# Editing a nanobody against a DUF4440 domain-containing protein

The target, a DUF4440 domain-containing protein from Methanobacteriaceae: MTKVEVINKKALKESEEEVLERFKEFQMAMIEKDSVRLDEIMSENYTLTHMSGKTQTKQEYIDEIMDGTLNYYKSTINNPQITILDGNKAILKADVTLDAKVYGMKGTWTLHSTQSMEKIDNKWYMSKWDN

The starting nanobody, numbered sequentially rather than by an antibody scheme: QLQLQESGPGLVKPSETLSLTCTVSGGSISSGLYLWSWIRQPPGKGLEWIGHILSNGYTDYNPSLENRVTISVDTSKNQFSLKLSSVTAADTAVYYCARFPALPGYTSDDDYRGQGTLVTVSS

Predicted complex (target, then binder):
Amino acid sequence: MTKVEVINKKALKESEEEVLERFKEFQMAMIEKDSVRLDEIMSENYTLTHMSGKTQTKQEYIDEIMDGTLNYYKSTINNPQITILDGNKAILKADVTLDAKVYGMKGTWTLHSTQSMEKIDNKWYMSKWDN
Amino acid sequence: QLQLQESGPGLVKPSETLSLTCTVSGGSISSGLYLWSWIRQPPGKGLEWIGHILSNGYTDYNPSLENRVTISVDTSKNQFSLKLSSVTAADTAVYYCARFPALPGYTSDDDYRGQGTLVTVSS
Repeated sequence: MTKVEVINKKALKESEEEVLERFKEFQMAMIEKDSVRLDEIMSENYTLTHMSGKTQTKQEYIDEIMDGTLNYYKSTINNPQITILDGNKAILKADVTLDAKVYGMKGTWTLHSTQSMEKIDNKWYMSKWDN
Repeated sequence: QLQLQESGPGLVKPSETLSLTCTVSGGSISSGLYLWSWIRQPPGKGLEWIGHILSNGYTDYNPSLENRVTISVDTSKNQFSLKLSSVTAADTAVYYCARFPALPGYTSDDDYRGQGTLVTVSS
């Protein structure tokens, strides 16, 4: 059973494929609770501002995955759209269907993801969560 | 179509408890994974997150307010509520109830916010 899959993918250029592969790696790290990989993919100064205005640091987010507050089981990335800016910045937009148990509630949800990325030393990193 | 509507007194005396109810129609509080939230905007200031509750009773509060805030949910009435105790003039604001996706870093088409209600704290 594939834990991370992509559906309705259009032809992508090489840089766009690199961004998508990095996003897939992030999804897999969340599912596997791979804190080392999560720390590597997320930029040093990353913060998450929720739509409510609540702010989390990178470490706070990783801690919630590791302590079982957030549990992800499967990610289906639908119709990923990648925009490359100046060759070293990107925005990925996709609908993501997640099988998860979060805050004690288990289910399957389809949500919108908008992810900013930055290329540093020829490798893409998540620079901030643009939700 | 989902709608959220705030209700409660628009005037509260200092030291008393501000109490608001959000009535949800066109959808069920218990059907999904959402943060049923209270936010406010004091005059001339930005939006401030007060806290949220999930349908199973899990709560999270703004640390600056947590000693004075209680958020509760009544799924049978499809309502959730805010109580803010020991109010002062600094608590004068437009209060909004809202629904946000509970999964961090994601959005949904279901991002809904009420019209807001002004609560004035005054003698």

All structures and binding outcomes described here were predicted by computation, and none was measured.

## The CDR2 edge

The first trial, N56H, was predicted to be tolerated, with no real gain or loss. Like asparagine, histidine at this CDR2 position hydrogen-bonded to the backbone of target Y103 and lay against target M105. Its ring added packing against Y103 to no evident benefit, and the starting design remained the incumbent.

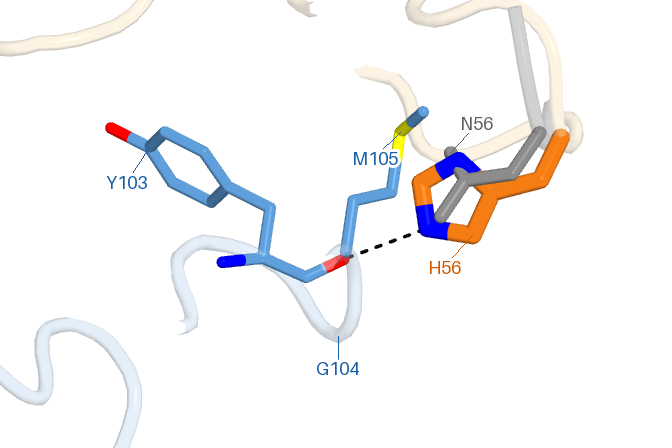
N56H beside target Y103, G104 and M105, with the old side chain gray, the new one orange and target residues blue. Only one of the repeated predictions is pictured each time, with dashes for its possible hydrogen bonds; the description keeps to bonds found in a majority of the models.

## The CDR3 loop

The paired edit F100Y/D111S was predicted to boost binding, and became the incumbent. Binder position 100 still rested on target M51 and S52, and binder position 111 on M51. In CDR1, L33 exchanged target V102 for G107 and gained a backbone hydrogen bond to target W109, while binder L35 reached target Y103. These shifts, or the removal of a charge beside methionine, may have helped, but neither edit could be credited separately.

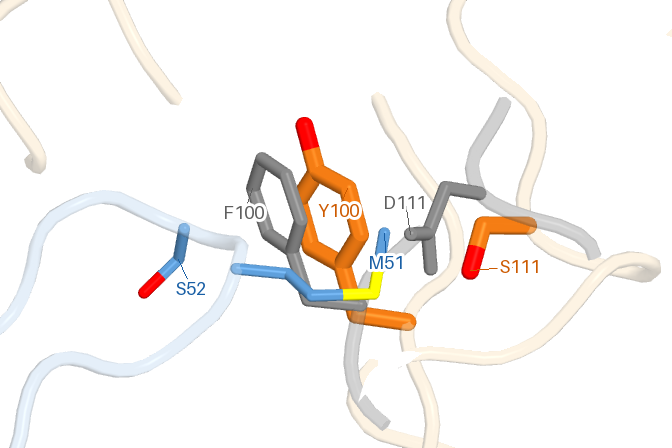
F100Y/D111S with target M51 and S52.

Predicted binding was weaker with Y106F. The tyrosine had contacted target L98, L111 and S113; phenylalanine left S113 and added target Q27, M30 and V96, while binder L33 lost its new hydrogen bond. The hydroxyl may help position the ring in a partly polar site, something the additional packing did not replace.

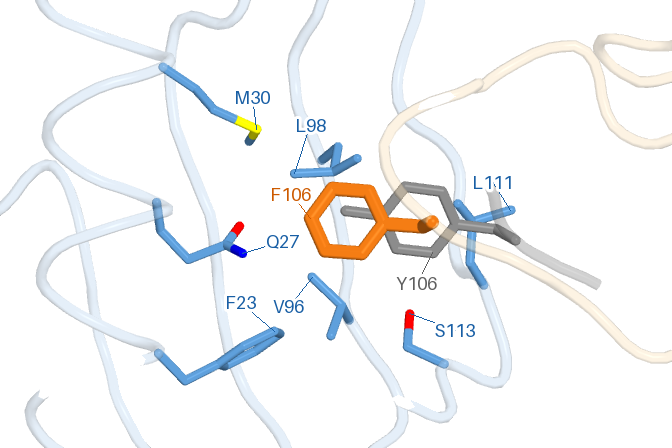
Y106F among target Q27, M30, V96, L98, L111 and S113.

Y100R was predicted to be severely damaging. Whereas tyrosine had sat against target M51 and S52, the arginine variant could not be placed reliably on the target, leaving no new contacts to interpret. A positive charge may be poorly suited to the nonpolar side chain of M51.

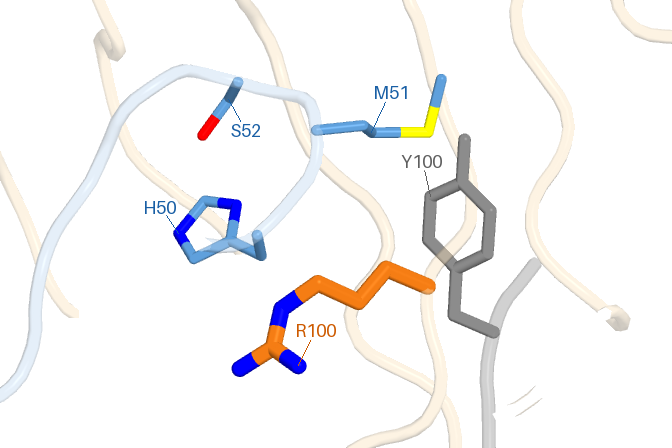
Y100R with target H50, M51 and S52.

With A102P, the modelled interaction got much stronger, and the edit was carried forward into a new incumbent. Alanine had packed only against target W109, but proline also engaged target V102, Y103 and M105. Binder G105 gained a main-chain hydrogen bond with target T49 and binder S108 met target M51, although CDR1 gave up some packing. Proline probably filled this hydrophobic patch better, and its restricted backbone may have steadied the loop.

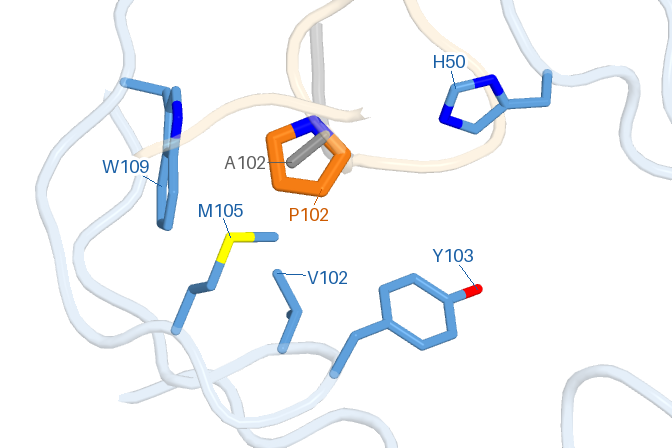
A102P among target H50, V102, Y103, M105 and W109.

P104L left predicted binding essentially unchanged and was not retained. Leucine kept the proline's contact with target H50 but traded target Y61 and L70 for Q56. New packing by binder Y100, Y106 and T107 may have offset what was lost.

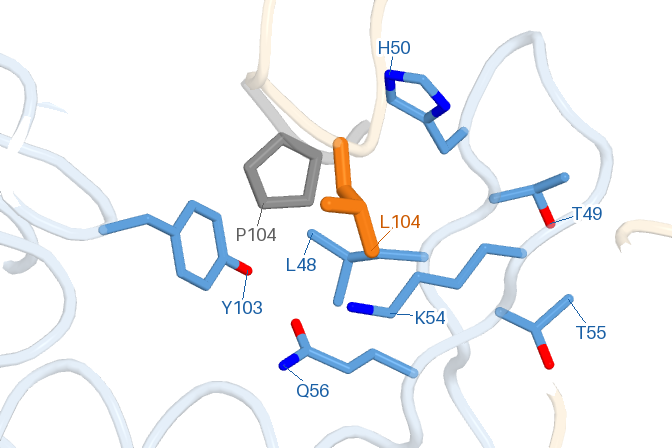
P104L near target T49, H50, K54 and Q56.

## CDR1 and CDR3 around target M51, W109 and H112

L35F/S108D was predicted to diminish binding sharply. In CDR1, L35 had only grazed the target, and phenylalanine made contact with target Y103. In CDR3, aspartate loosened the serine's contact with target M51, and binder L103 parted from target L98. A carboxylate near nonpolar side chains may have been costly, though the bulkier residue at 35 could also have been responsible.

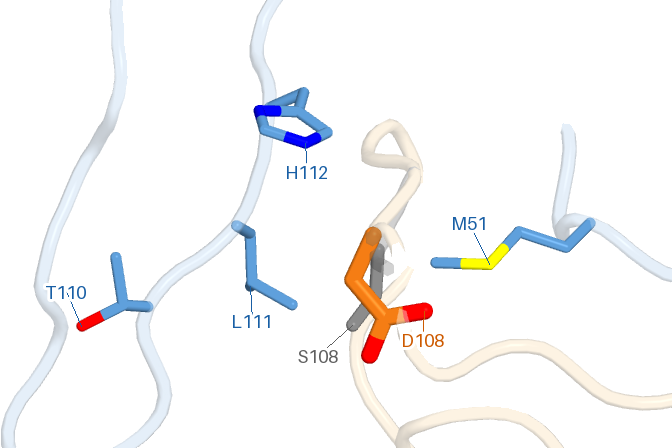
S108D beside target M51, T110, L111 and H112.

Predicted binding was far weaker after L33D/T107K. Aspartate still touched target W109 but lacked the backbone hydrogen bond that leucine had made to it. Lysine preserved the threonine's main-chain bond with target H112 and extended to target N131. Meanwhile, binder G105 lost its bond with target T49, and binder Y106 its contact with target V96. Either new charge might have disturbed the fit.

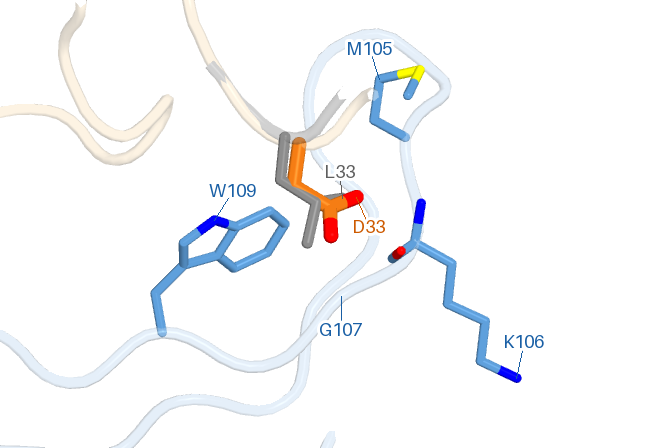
L33D with target M105, K106, G107 and W109.

The combination L35D/S108L was predicted to be highly damaging. Binder position 35 stayed at the margin of the interface, while leucine at 108 lay against target L111 instead of M51. Binder L54 and P102 both lost target M105, and binder P101 lost M51, despite added packing by binder L33. Both substitutions at 108 had thus weakened its M51 contact, suggesting that a small residue fits best, but neither was tested alone.

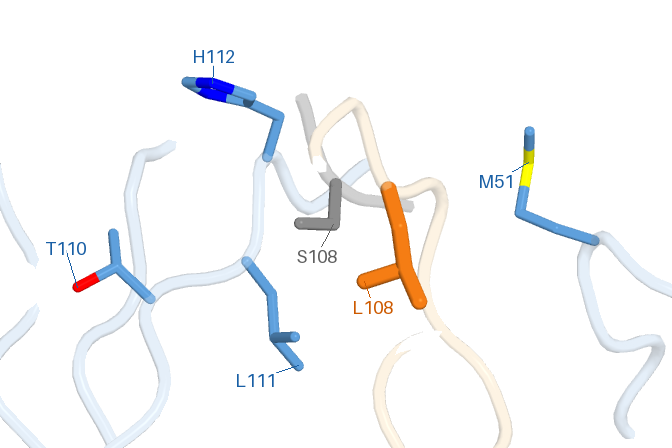
S108L beside target M51, T110, L111 and H112.

Under Y106L/T107Y, the modelled interaction got much weaker. Binder Y106 had nestled among target V96, L98, L111 and S113, whereas leucine made only glancing contacts. Tyrosine at 107 also scarcely engaged the target, and the main-chain bond with target H112 disappeared. This stretch of CDR3 appeared to have come unseated, whether through loss of the ring at 106, added bulk at 107, or both.

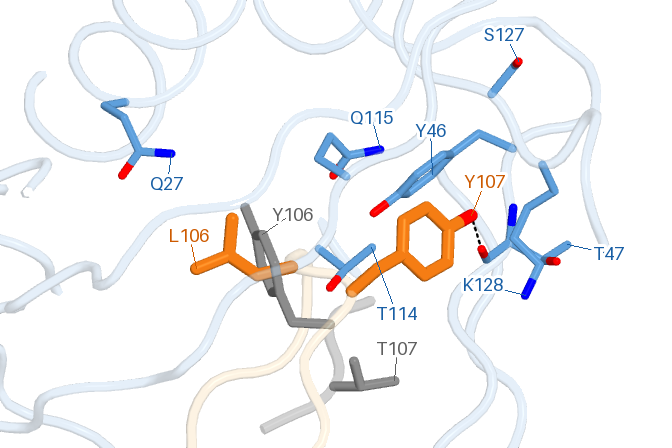
Y106L/T107Y, with the old binder laid onto the new pose, near target Y46, Q115 and K128.

T107R alone was predicted to diminish binding greatly. Like lysine before it, arginine kept the main-chain bond with target H112 and reached target N131. Again, binder G105 lost its bond with target T49, this time gaining one to target W129, and binder Y106 lost target V96. The recurrence suggested that a long, positive side chain here displaces the preceding residues even while its own backbone stays anchored.

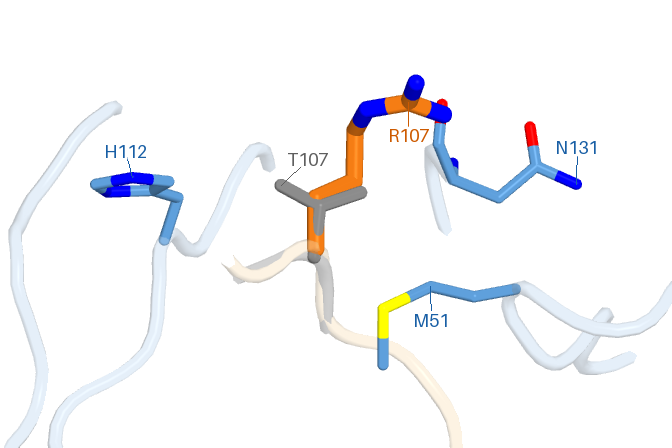
T107R with target M51, H112 and N131.

Y100M was predicted to be tolerated, and the incumbent stood. Methionine covered target M51 and S52 as tyrosine had, and binder P101 picked up target W109. Taken with the phenylalanine and arginine variants, this implied that a sizeable, uncharged side chain suffices at 100, aromatic or not.

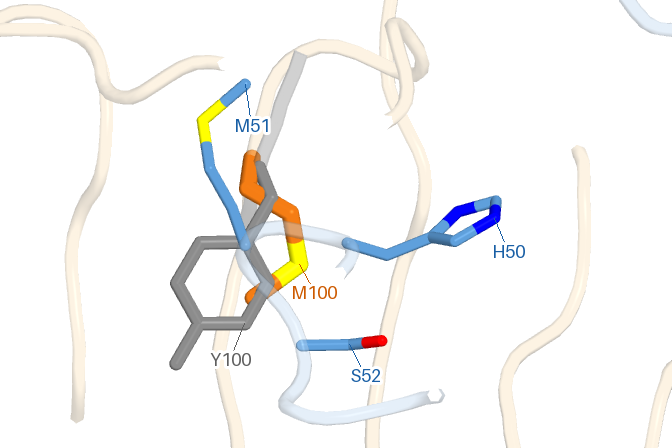
Y100M with target H50, M51 and S52.

## The rim beside target M105

G32L/Y34R made the modelled interaction far weaker. Both original CDR1 residues had merely brushed target M105; leucine found no stable partner, and arginine only skimmed target W109. The losses lay elsewhere, as binder L33 and G105 gave up their hydrogen bonds to target W109 and T49, and binder P102 left M105. One or both edits may have altered the shape of CDR1 and, through it, the seating of CDR3.

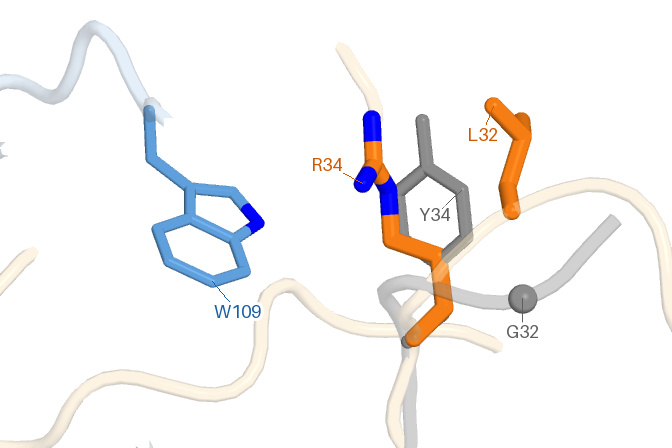
G32L/Y34R near target W109.

With L35I, predicted binding stayed about level, and the edit was not adopted. Leucine had lain at the fringe of target H50 and M105, and isoleucine remained just within reach of M105. Exchanging similarly sized hydrophobic residues apparently mattered little at so peripheral a site.

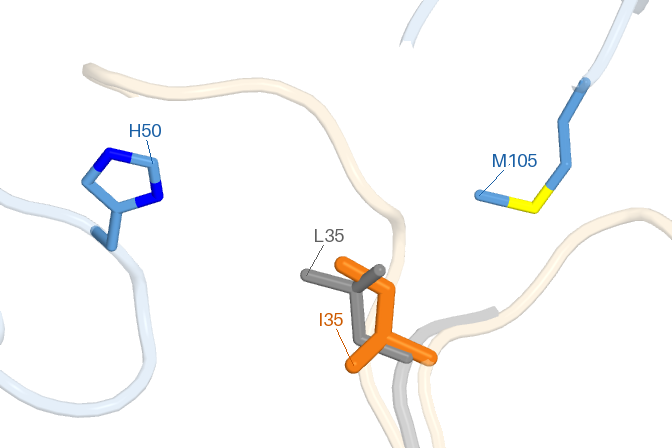
L35I near target H50 and M105.

G32H/S111D was predicted to be damaging. Histidine lay more closely against target M105 than glycine had, while the restored aspartate in CDR3 lost the serine's faint contact with target M51. These contacts did not explain the decline, which was compatible with a preference for glycine at 32, serine at 111, or both.

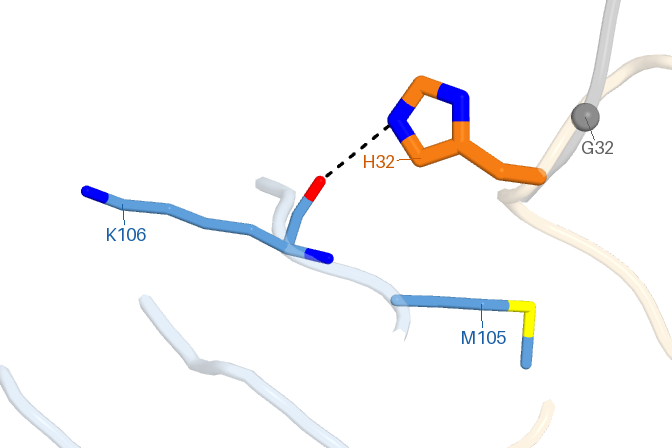
G32H beside target M105 and K106.

## The interface as a whole

The best design carried F100Y/A102P/D111S. Its predicted binding was much stronger than that of the starting nanobody, and its interface was modelled with confidence.

Its sequence was: QLQLQESGPGLVKPSETLSLTCTVSGGSISSGLYLWSWIRQPPGKGLEWIGHILSNGYTDYNPSLENRVTISVDTSKNQFSLKLSSVTAADTAVYYCARYPPLPGYTSDDSYRGQGTLVTVSS

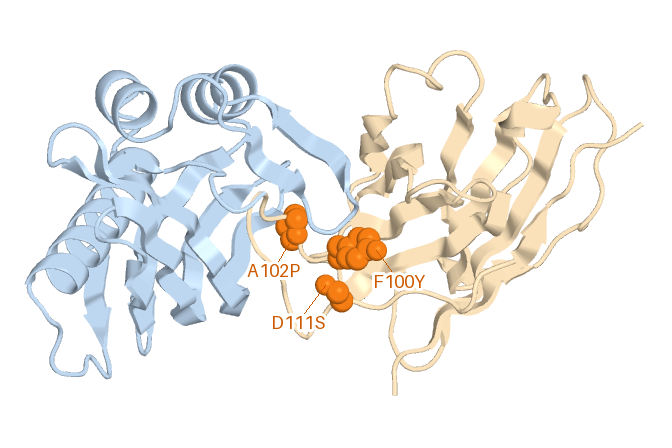
The whole final complex, with the target pale blue, the binder pale orange and the side chains of F100Y/A102P/D111S as orange spheres.

The predictions favored a binder whose CDR3 laid nonpolar side chains across the target and paired its backbone with the target's strands. The clearest gain came from proline at binder position 102, against target V102, Y103, M105 and W109. Beside it, binder L103 and Y106 covered target L98 and L111, with tyrosine preferred to phenylalanine at 106. Position 100 suited a large, uncharged residue over target M51 and S52, and position 104 accepted proline or leucine. Binder G105 and T107 supplied the main-chain bonds to target T49 and H112.

Around this core, binder L33 engaged target W109, and either asparagine or histidine at binder position 56 bonded to target Y103. Binder W49, L54 and D109, and the salt bridge from binder D60 to target K54, also formed part of the interface but, like binder L103 and G105, were never varied.

The predictions argued most directly against arginine at binder positions 100 and 107. Less certainly, because the evidence came from paired edits, they favored keeping G32, Y34, S108 and S111, and avoiding charge at 33 and 35. Extra contacts were a poor guide, especially when they came at the expense of the backbone hydrogen bonds or the packing around binder P102.